# Mutations at the interface of an antibody Fv and a YlxR family protein

The target was a YlxR family protein from a Clostridiaceae bacterium, possibly one domain of it: MCAGCRERFEKTSMIRVARSPEGSAMYDPTKRITGRGAYLCYNRKCIDIARKRRALERALKVNIPDSLWEELGRALEEHTADEVIGSDCRSNTK

The starting binder was an antibody Fv: VH: QVQLVQSGAEVKKPGASVKVSCKASGYTFIFQVIGWFRQAPGQGLEWIGDIIIRYGYINYNEIFKGKATMTADTSTNTAYMELSSLRSEDTAVYYCSRLRPPSISDYWGQGTLVTVSS VL: DIQMTQRPDSLSASVGDRVTMSCKSSQSLYDSNLGRNMLTWYQQKPGQPPKLLIYWASNRASGVPDRFSGSGSGTDFTFTISSLQPEDIATYYCQNILGPTLTFGQGTKVEIK

Co-folded model of the target and the binder:
Amino acid sequence: MCAGCRERFEKTSMIRVARSPEGSAMYDPTKRITGRGAYLCYNRKCIDIARKRRALERALKVNIPDSLWEELGRALEEHTADEVIGSDCRSNTK
Amino acid sequence: QVQLVQSGAEVKKPGASVKVSCKASGYTFIFQVIGWFRQAPGQGLEWIGDIIIRYGYINYNEIFKGKATMTADTSTNTAYMELSSLRSEDTAVYYCSRLRPPSISDYWGQGTLVTVSS
Amino acid sequence: DIQMTQRPDSLSASVGDRVTMSCKSSQSLYDSNLGRNMLTWYQQKPGQPPKLLIYWASNRASGVPDRFSGSGSGTDFTFTISSLQPEDIATYYCQNILGPTLTFGQGTKVEIK
Repeated sequence: MCAGCRERFEKTSMIRVARSPEGSAMYDPTKRITGRGAYLCYNRKCIDIARKRRALERALKVNIPDSLWEELGRALEEHTADEVIGSDCRSNTK
Repeated sequence: QVQLVQSGAEVKKPGASVKVSCKASGYTFIFQVIGWFRQAPGQGLEWIGDIIIRYGYINYNEIFKGKATMTADTSTNTAYMELSSLRSEDTAVYYCSRLRPPSISDYWGQGTLVTVSS
Repeated sequence: DIQMTQRPDSLSASVGDRVTMSCKSSQSLYDSNLGRNMLTWYQQKPGQPPKLLIYWASNRASGVPDRFSGSGSGTDFTFTISSLQPEDIATYYCQNILGPTLTFGQGTKVEIK
């Protein structure tokens, strides 16, 4: 389930953010970092909603630095260049 | 374009260690995931592990945990894999590769032959 | 660990032939979070590193000729060369990328008669 829009898309790829054992948040491009994770759609609106609402902070119970949000933006750009997926993440929060 | 250039062939005695380098160019190194693989003569491919450069986080193949160490130097854009306590079974060509999310090896280094013999 | 079994171990065919090979996993490779079958195919020519051909079971990598294709889902996957060319002499490997251990099949060696 996307932490931003709260939607579930079985066909949609998702960005994973993992909490390290040391208590810091990491973008998980491998999907294999052990520990608690949270997911976002590959969608700009979902990332922005999650940032404004501190959805990752609540889900992972750690601080999320600005540099991580910027990294997630780059991950979206890379994913979009390969295949357009997750664009259907709901934009109902305006 | 990503290019991965590995260090040259090495000959080692049993019990020694070897450190293989993988210099990346043509892309921003800190955002990469670098995987390490090996292939014994006449055999198939085996995944050793991978390192998420930004965090230094290592996903290990469990059988290499404690035997392989993976590091990176962002000032030289170089990843390293060190194998310790070498045995003759460790004779193989060792490869680095760039893993595109989630774990797709889209660029490979040229390989480094490590020969372990008495 | 997910075991990957390829069949056949080797095959020999003429230029222009349709070539198929299978890859079976001991567990499903479908990832419901990604909506993908987490399987890749590589080509390895003698003395060279592997080259990515197919990802997510059926997606051709950039620059890979149309004669190469992949299909299948779950535990049963097929790789096809629609019209074998002389430069296709290689060993072909499937790889589980679901993890946590990234495992390869033993390879299928393709030769020209």

Residues are numbered sequentially along each chain, rather than by an antibody convention. All structures and outcomes were computed, so the effects on binding, however plausible, remain predictions.

The site centered on the target loop from P29 to T34. In the starting model, heavy-chain V33, I52 and P101 gathered around target P29, while target R32 formed a salt bridge with heavy-chain D50 and a hydrogen bond with heavy-chain S103. On one side, the heavy chain reached a target helix bearing E71 and R74. On the other, light-chain CDR-L1 met target S13, K31 and Y39. Each mutant was compared with the reference, the best design up to that point.

## Heavy-chain F29Y/I30F with light-chain M38R

Predicted affinity increased with this triple mutant. None of the original residues had held a steady contact. Now heavy-chain Y29 lay against target E78 and D82, hydrogen-bonding to D82, while heavy-chain F30 rested on target R74 and bonded to E78 through its own backbone. Light-chain R38 hydrogen-bonded to the backbone of target T30 and K31, despite the like charge of R32 nearby.

The binder repositioned, gaining a bond from the light-chain P100 backbone to target R32 and losing the salt bridge from heavy-chain R54 to target E71. This comparison could not apportion the credit. All three mutations were carried forward in the new reference.

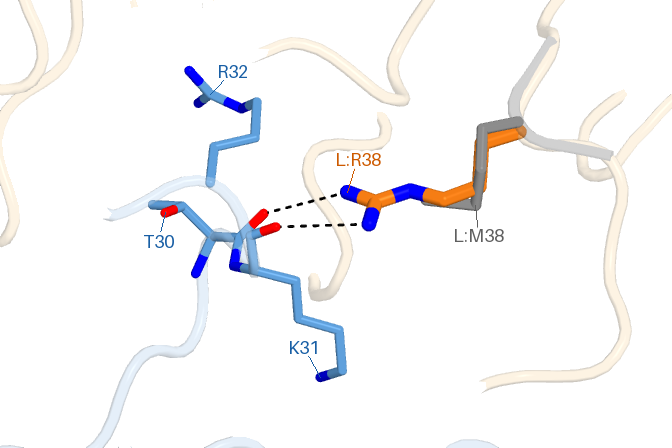
Light-chain M38R near target T30, K31 and R32, with the old binder overlaid on the new pose, the old side chain gray, the new one orange and target residues blue. Dashes in these pictures mark polar contacts in a single prediction; the text goes by what most predictions agree on, which may be fewer bonds.

## Heavy-chain F31Y/R98V with light-chain R38M

This combination ranked far lower than the reference. Heavy-chain Y31 gained a hydrogen bond to target E71 but lacked the phenylalanine's contacts with R74 and A75. Restoring light-chain methionine removed the bonds to the target T30 and K31 backbone, and heavy-chain position 98 had no stable contact in either form. Any of the three changes could have contributed.

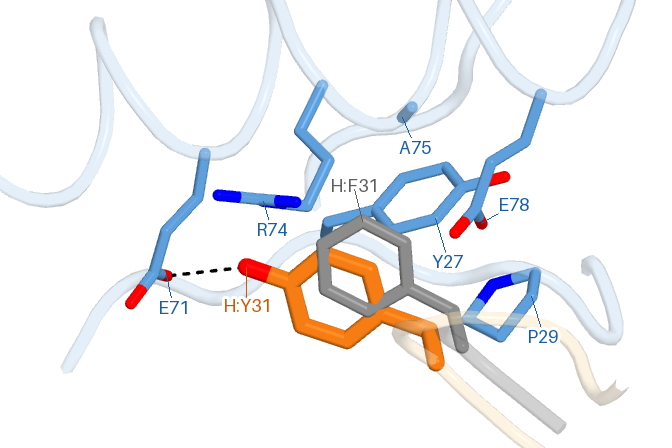
Heavy-chain F31Y among target Y27, E71, R74 and A75.

## Heavy-chain N59D

Predicted affinity fell sharply with N59D. The asparagine's hydrogen bond to target T30 gave way to a salt bridge with R32, the binder moved, and light-chain P100 lost its bond to R32. Aspartate cannot donate a hydrogen bond as an amide can, and heavy-chain D50 already paired with that arginine, so another carboxylate may have offered little in exchange.

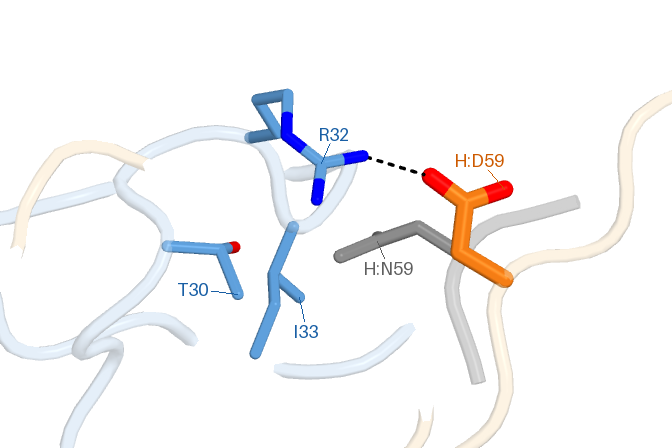
Heavy-chain N59D beside target T30, R32 and I33.

## Light-chain L102Y

The L102Y mutant underperformed badly in silico. Tyrosine kept the leucine's contact with target R32 and added a hydrogen bond to it. However, the Fv sat differently: heavy-chain Y55 let go of target E71, and heavy-chain F31 of target R74. The larger ring may have fitted beside R32 only at the expense of these helix contacts.

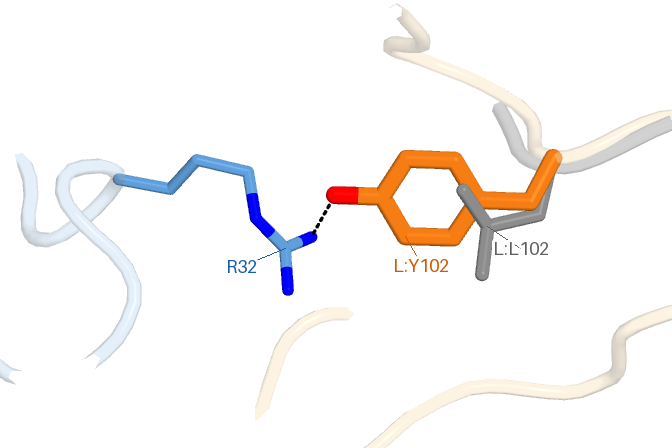
Light-chain L102Y beside target R32, with the old binder overlaid on the new pose.

## Light-chain L34K

Lysine at this position ranked lower. Leucine had rested against target K31, whereas lysine lay against T12 and bonded to it through the backbone. In the altered pose, heavy-chain S103 and light-chain R38 both lost their bonds to the target T30 backbone. Repulsion between the new lysine and target K31 was a plausible cause.

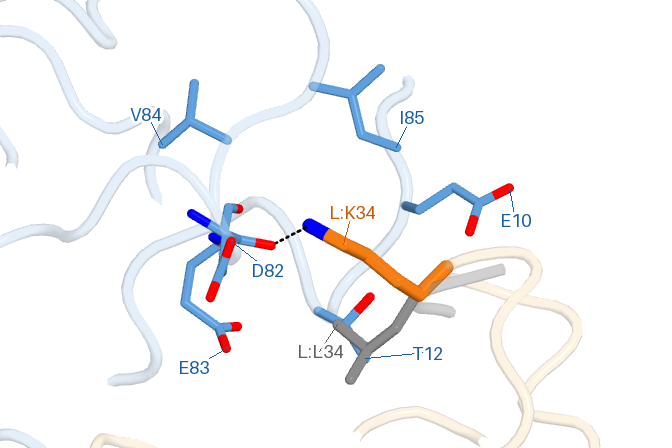
Light-chain L34K with target E10, T12 and D82 to I85, the old binder overlaid on the new pose.

## Heavy-chain Y29F

Reverting Y29 to phenylalanine greatly decreased predicted affinity. Without its hydroxyl, the ring no longer engaged target E78 or D82. The binder shifted, and neighboring heavy-chain F30 lost target R74 and E78. This mutant isolated one of the first three mutations and suggested that the hydrogen bond to D82 held CDR-H1 against the helix.

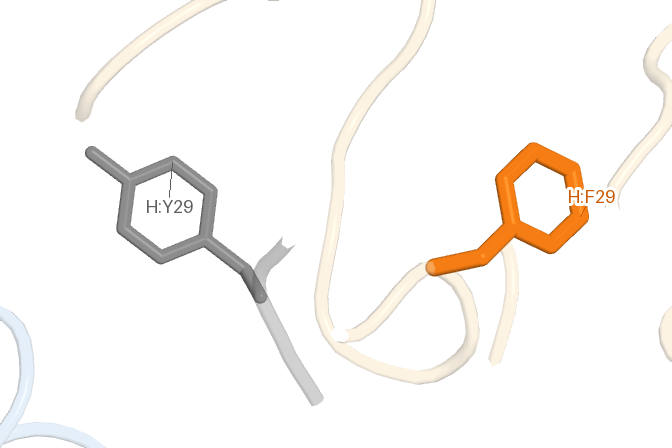
Heavy-chain Y29F, with the old binder overlaid on the new pose and no target residue near enough to draw.

## Heavy-chain Y57L with light-chain R36G/G99D

Together these mutations ranked much lower. Heavy-chain L57 still covered target M26 and I33, but light-chain G36 lacked the arginine's hydrogen bond to the target K11 backbone. Light-chain G99 had only grazed target R32, and aspartate there found no lasting partner. The pose also changed, and the loss could not be assigned to one mutation.

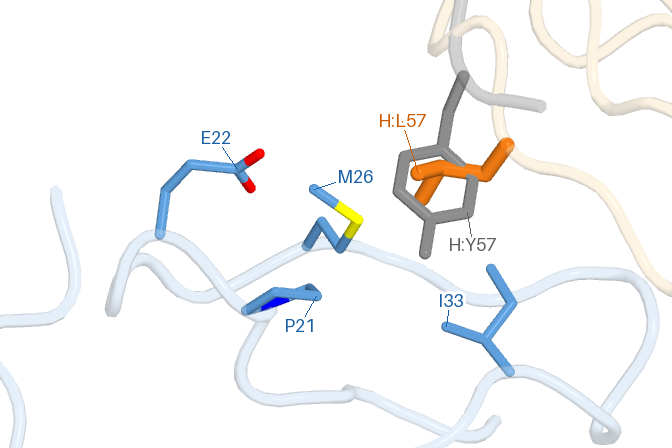
Heavy-chain Y57L near target P21, E22, M26 and I33.

## Heavy-chain R98T

Predicted affinity decreased with R98T. Neither residue made steady contact with the target, although the bond from light-chain P100 to target R32 disappeared. The contacts did not explain the result well. Arginine at the base of CDR-H3 often supports that loop's shape, and may have done so here.

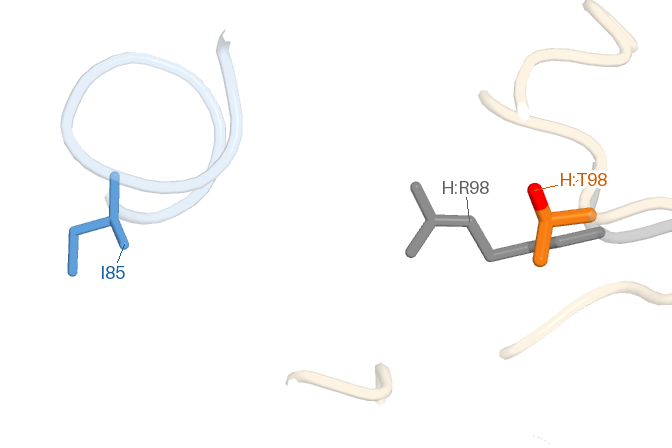
Heavy-chain R98T with target I85.

## Heavy-chain Y57G/R100K/P101I

This mutant fell far below the reference in silico. Glycine at heavy-chain 57 left target M26 and I33 almost uncovered. K100 merely brushed target T80, where arginine had formed a salt bridge with D82. I101 kept the contact with target P29, but in the new pose heavy-chain P102 lost target K31. Lost burial, lost charge pairing and a looser CDR-H3 were all possible causes.

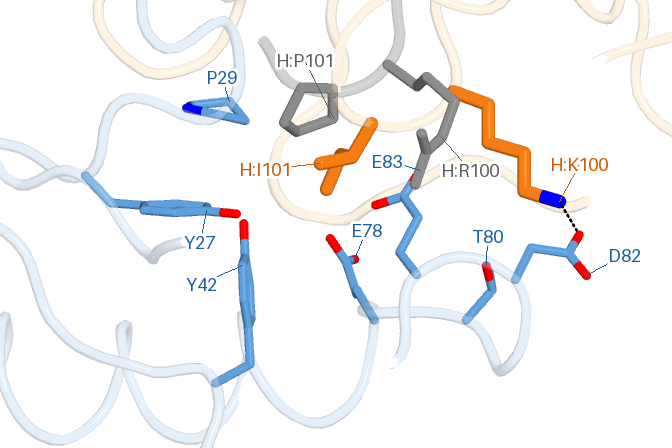
Heavy-chain P101I and R100K near target P29, E78, T80 and D82.

## Heavy-chain V33S

A large drop in predicted affinity followed V33S. Valine had fitted against target P29 and T30, which serine scarcely reached. The smaller, polar side chain probably left a gap at the center of the interface, and a regained salt bridge between heavy-chain R54 and target E71 did not compensate.

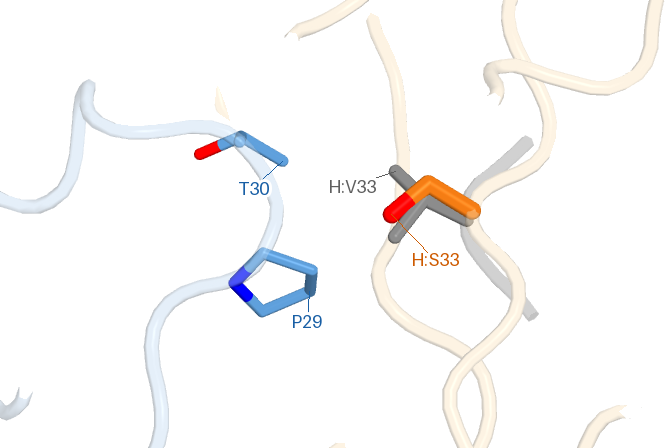
Heavy-chain V33S facing target P29 and T30.

## Heavy-chain Y57W/D106T with light-chain L34I

The three mutations ranked far lower as a set. Heavy-chain W57 retained target M26 and I33, and light-chain I34 added target S13 to the existing K31 contact. Heavy-chain T106 reached target V84 and I85, which aspartate had not, and heavy-chain R98 paired with target D82. These gains left the decline unexplained, but showed that a broader interface need not rank higher.

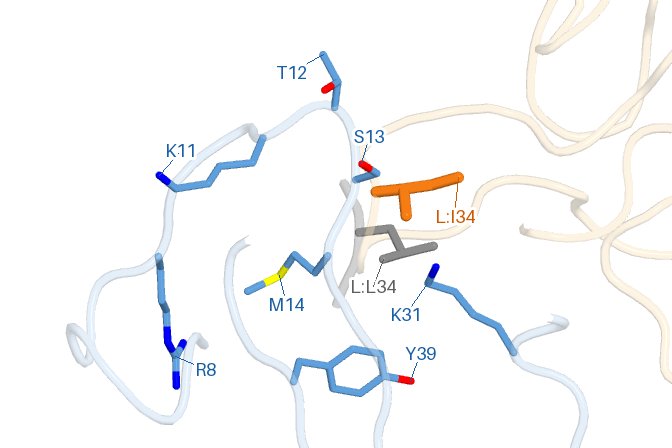
Light-chain L34I near target T12, S13, M14 and K31.

## Light-chain L34E

Glutamate increased predicted affinity. It preserved the leucine's contact with target K31 and added a salt bridge to that lysine, along with a backbone-to-backbone hydrogen bond to target K11. The acid apparently complemented the positive charge while its methylene groups maintained the packing. L34E joined the reference.

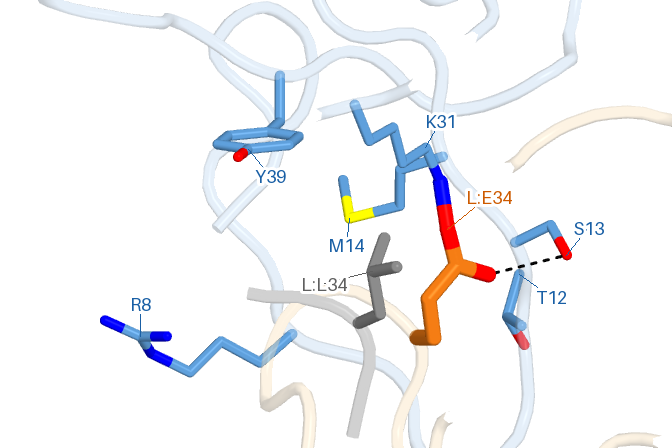
Light-chain L34E near target R8, S13, M14, K31 and Y39.

## Light-chain E34R

Reversing the charge lowered predicted affinity steeply. Arginine lay against target S13 with its positive charge close to K31, and the salt bridge was gone. Light-chain R36 also lost target K11, and light-chain R38 its bond to target T30. With the lysine and glutamate mutants, this supported an electrostatic reading of position 34.

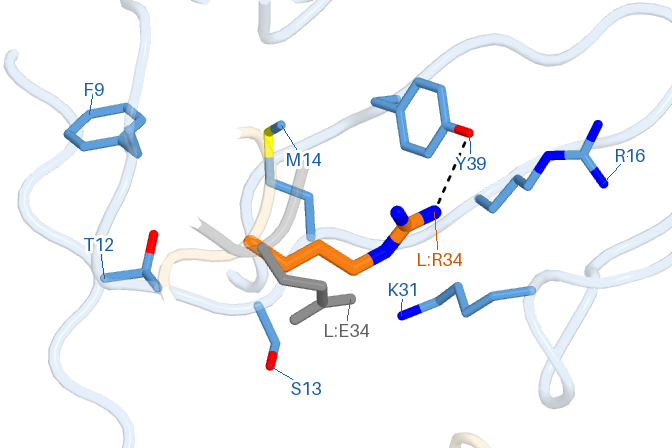
Light-chain E34R near target S13, R16 and K31.

## Light-chain P100V

Predicted affinity was essentially unchanged by P100V. Both residues hydrogen-bonded to target R32 through the backbone, which probably explained why the side chain could be exchanged. The reference kept proline.

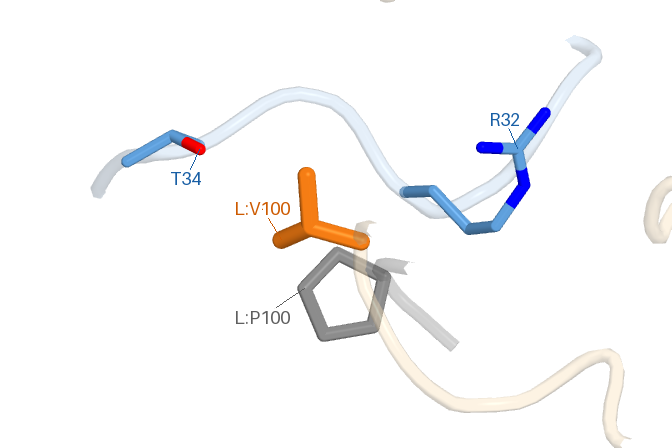
Light-chain P100V beside target R32 and T34.

## Heavy-chain Y29F in the light-chain E34 background

The reversion again ranked lower, though less severely than before. Phenylalanine lost target E78 and D82, heavy-chain F30 lost target R74 and E78, and heavy-chain F31 lost target Y27. The recurring pattern strengthened the inference that the tyrosine hydroxyl positioned this whole stretch of CDR-H1.

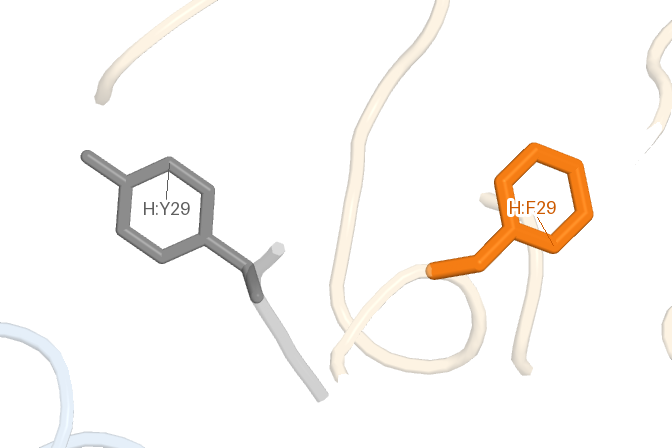
Heavy-chain Y29F, with the old binder overlaid on the new pose and no target residue within drawing range.

## Heavy-chain F30L/S103I with light-chain Y55R

This mutant underperformed by a wide margin in silico. Heavy-chain L30 kept the phenylalanine's contacts with target R74 and E78, and light-chain position 55 had no steady partner before or after. Heavy-chain I103 touched target T30 and R32 but could not make the serine's hydrogen bonds to them. That loss was a likely contributor, although it was not tested alone.

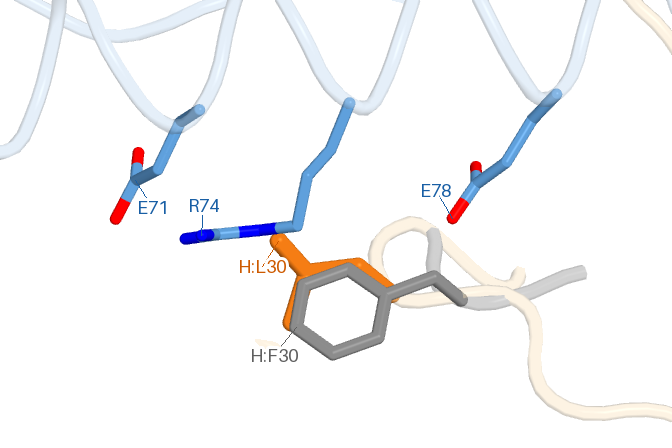
Heavy-chain F30L near target E71, R74 and E78.

## Heavy-chain L99P

Proline sharply reduced predicted affinity. Leucine had only skimmed target R32, and proline made no stable contact. The binder moved, separating light-chain N33 from target Y39 and light-chain R36 from target K11. Proline restricts the backbone and removes its amide hydrogen, so it may have distorted CDR-H3.

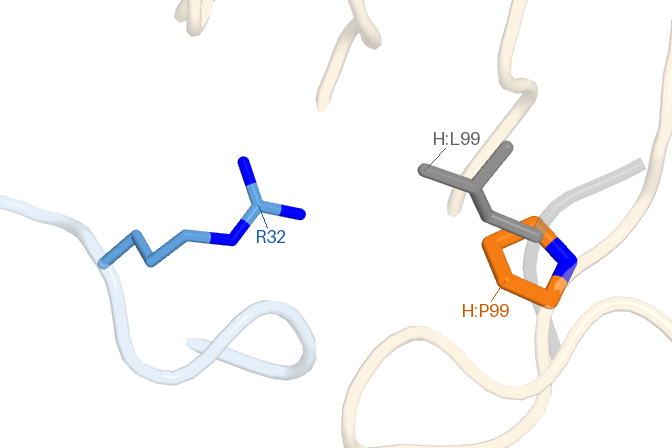
Heavy-chain L99P with target R32.

## Heavy-chain R54H

R54H outperformed the reference in silico. The arginine had no steady contact in the reference, whereas histidine hydrogen-bonded to target E71. Nearby, heavy-chain Y55 gained packing and a hydrogen bond at target Y27, and heavy-chain I52 regained target I33. A shorter, largely neutral side chain may have suited a spot where acidic E71 lay near basic R74. The mutation was kept.

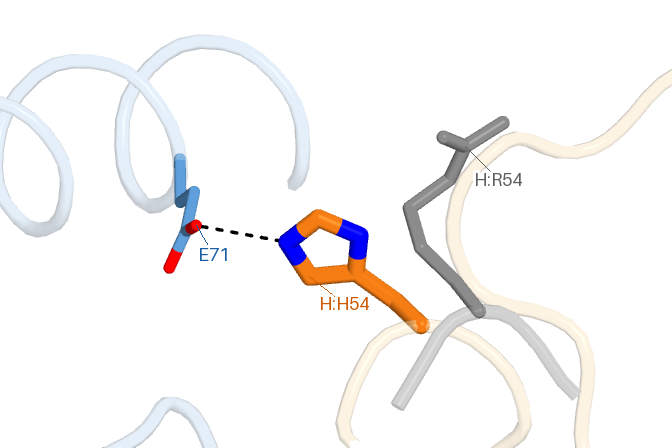
Heavy-chain R54H beside target E71.

## The final design

The best design carried heavy-chain F29Y/I30F/R54H and light-chain L34E/M38R. It ranked far higher than the starting Fv, and its interface was predicted with confidence.

Its sequence was: VH: QVQLVQSGAEVKKPGASVKVSCKASGYTYFFQVIGWFRQAPGQGLEWIGDIIIHYGYINYNEIFKGKATMTADTSTNTAYMELSSLRSEDTAVYYCSRLRPPSISDYWGQGTLVTVSS VL: DIQMTQRPDSLSASVGDRVTMSCKSSQSLYDSNEGRNRLTWYQQKPGQPPKLLIYWASNRASGVPDRFSGSGSGTDFTFTISSLQPEDIATYYCQNILGPTLTFGQGTKVEIK

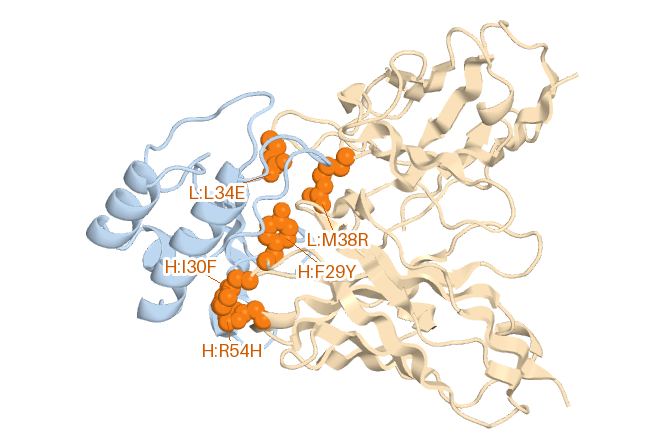
The final complex, with the target pale blue, the binder pale orange and side chains that differ from the start as orange spheres.

## What the target asks of a binder

At the central target loop, the predictions favored close nonpolar packing on P29 and T30, notably from heavy-chain V33. Target R32 was held by heavy-chain D50 and S103, light-chain L102 and the backbone of light-chain position 100. Target T30 took hydrogen bonds from heavy-chain N59 and light-chain R38, and an acid at light-chain 34 was favored opposite target K31.

Along the helix, the predictions favored tyrosine at heavy-chain 29, donating a hydrogen bond to target D82, and histidine at heavy-chain 54 for target E71. Heavy-chain F30, F31, Y55 and Y57 supplied aromatic cover, and heavy-chain R100 paired with target D82, though their separate contributions were not isolated.

The predictions disfavored positive charge at light-chain 34, serine at heavy-chain 33, aspartate at heavy-chain 59 and a bulky ring at light-chain 102. They also favored leaving heavy-chain R98 and L99 intact, although these residues made little direct contact. A new hydrogen bond or salt bridge tended not to help when it displaced contacts already in place.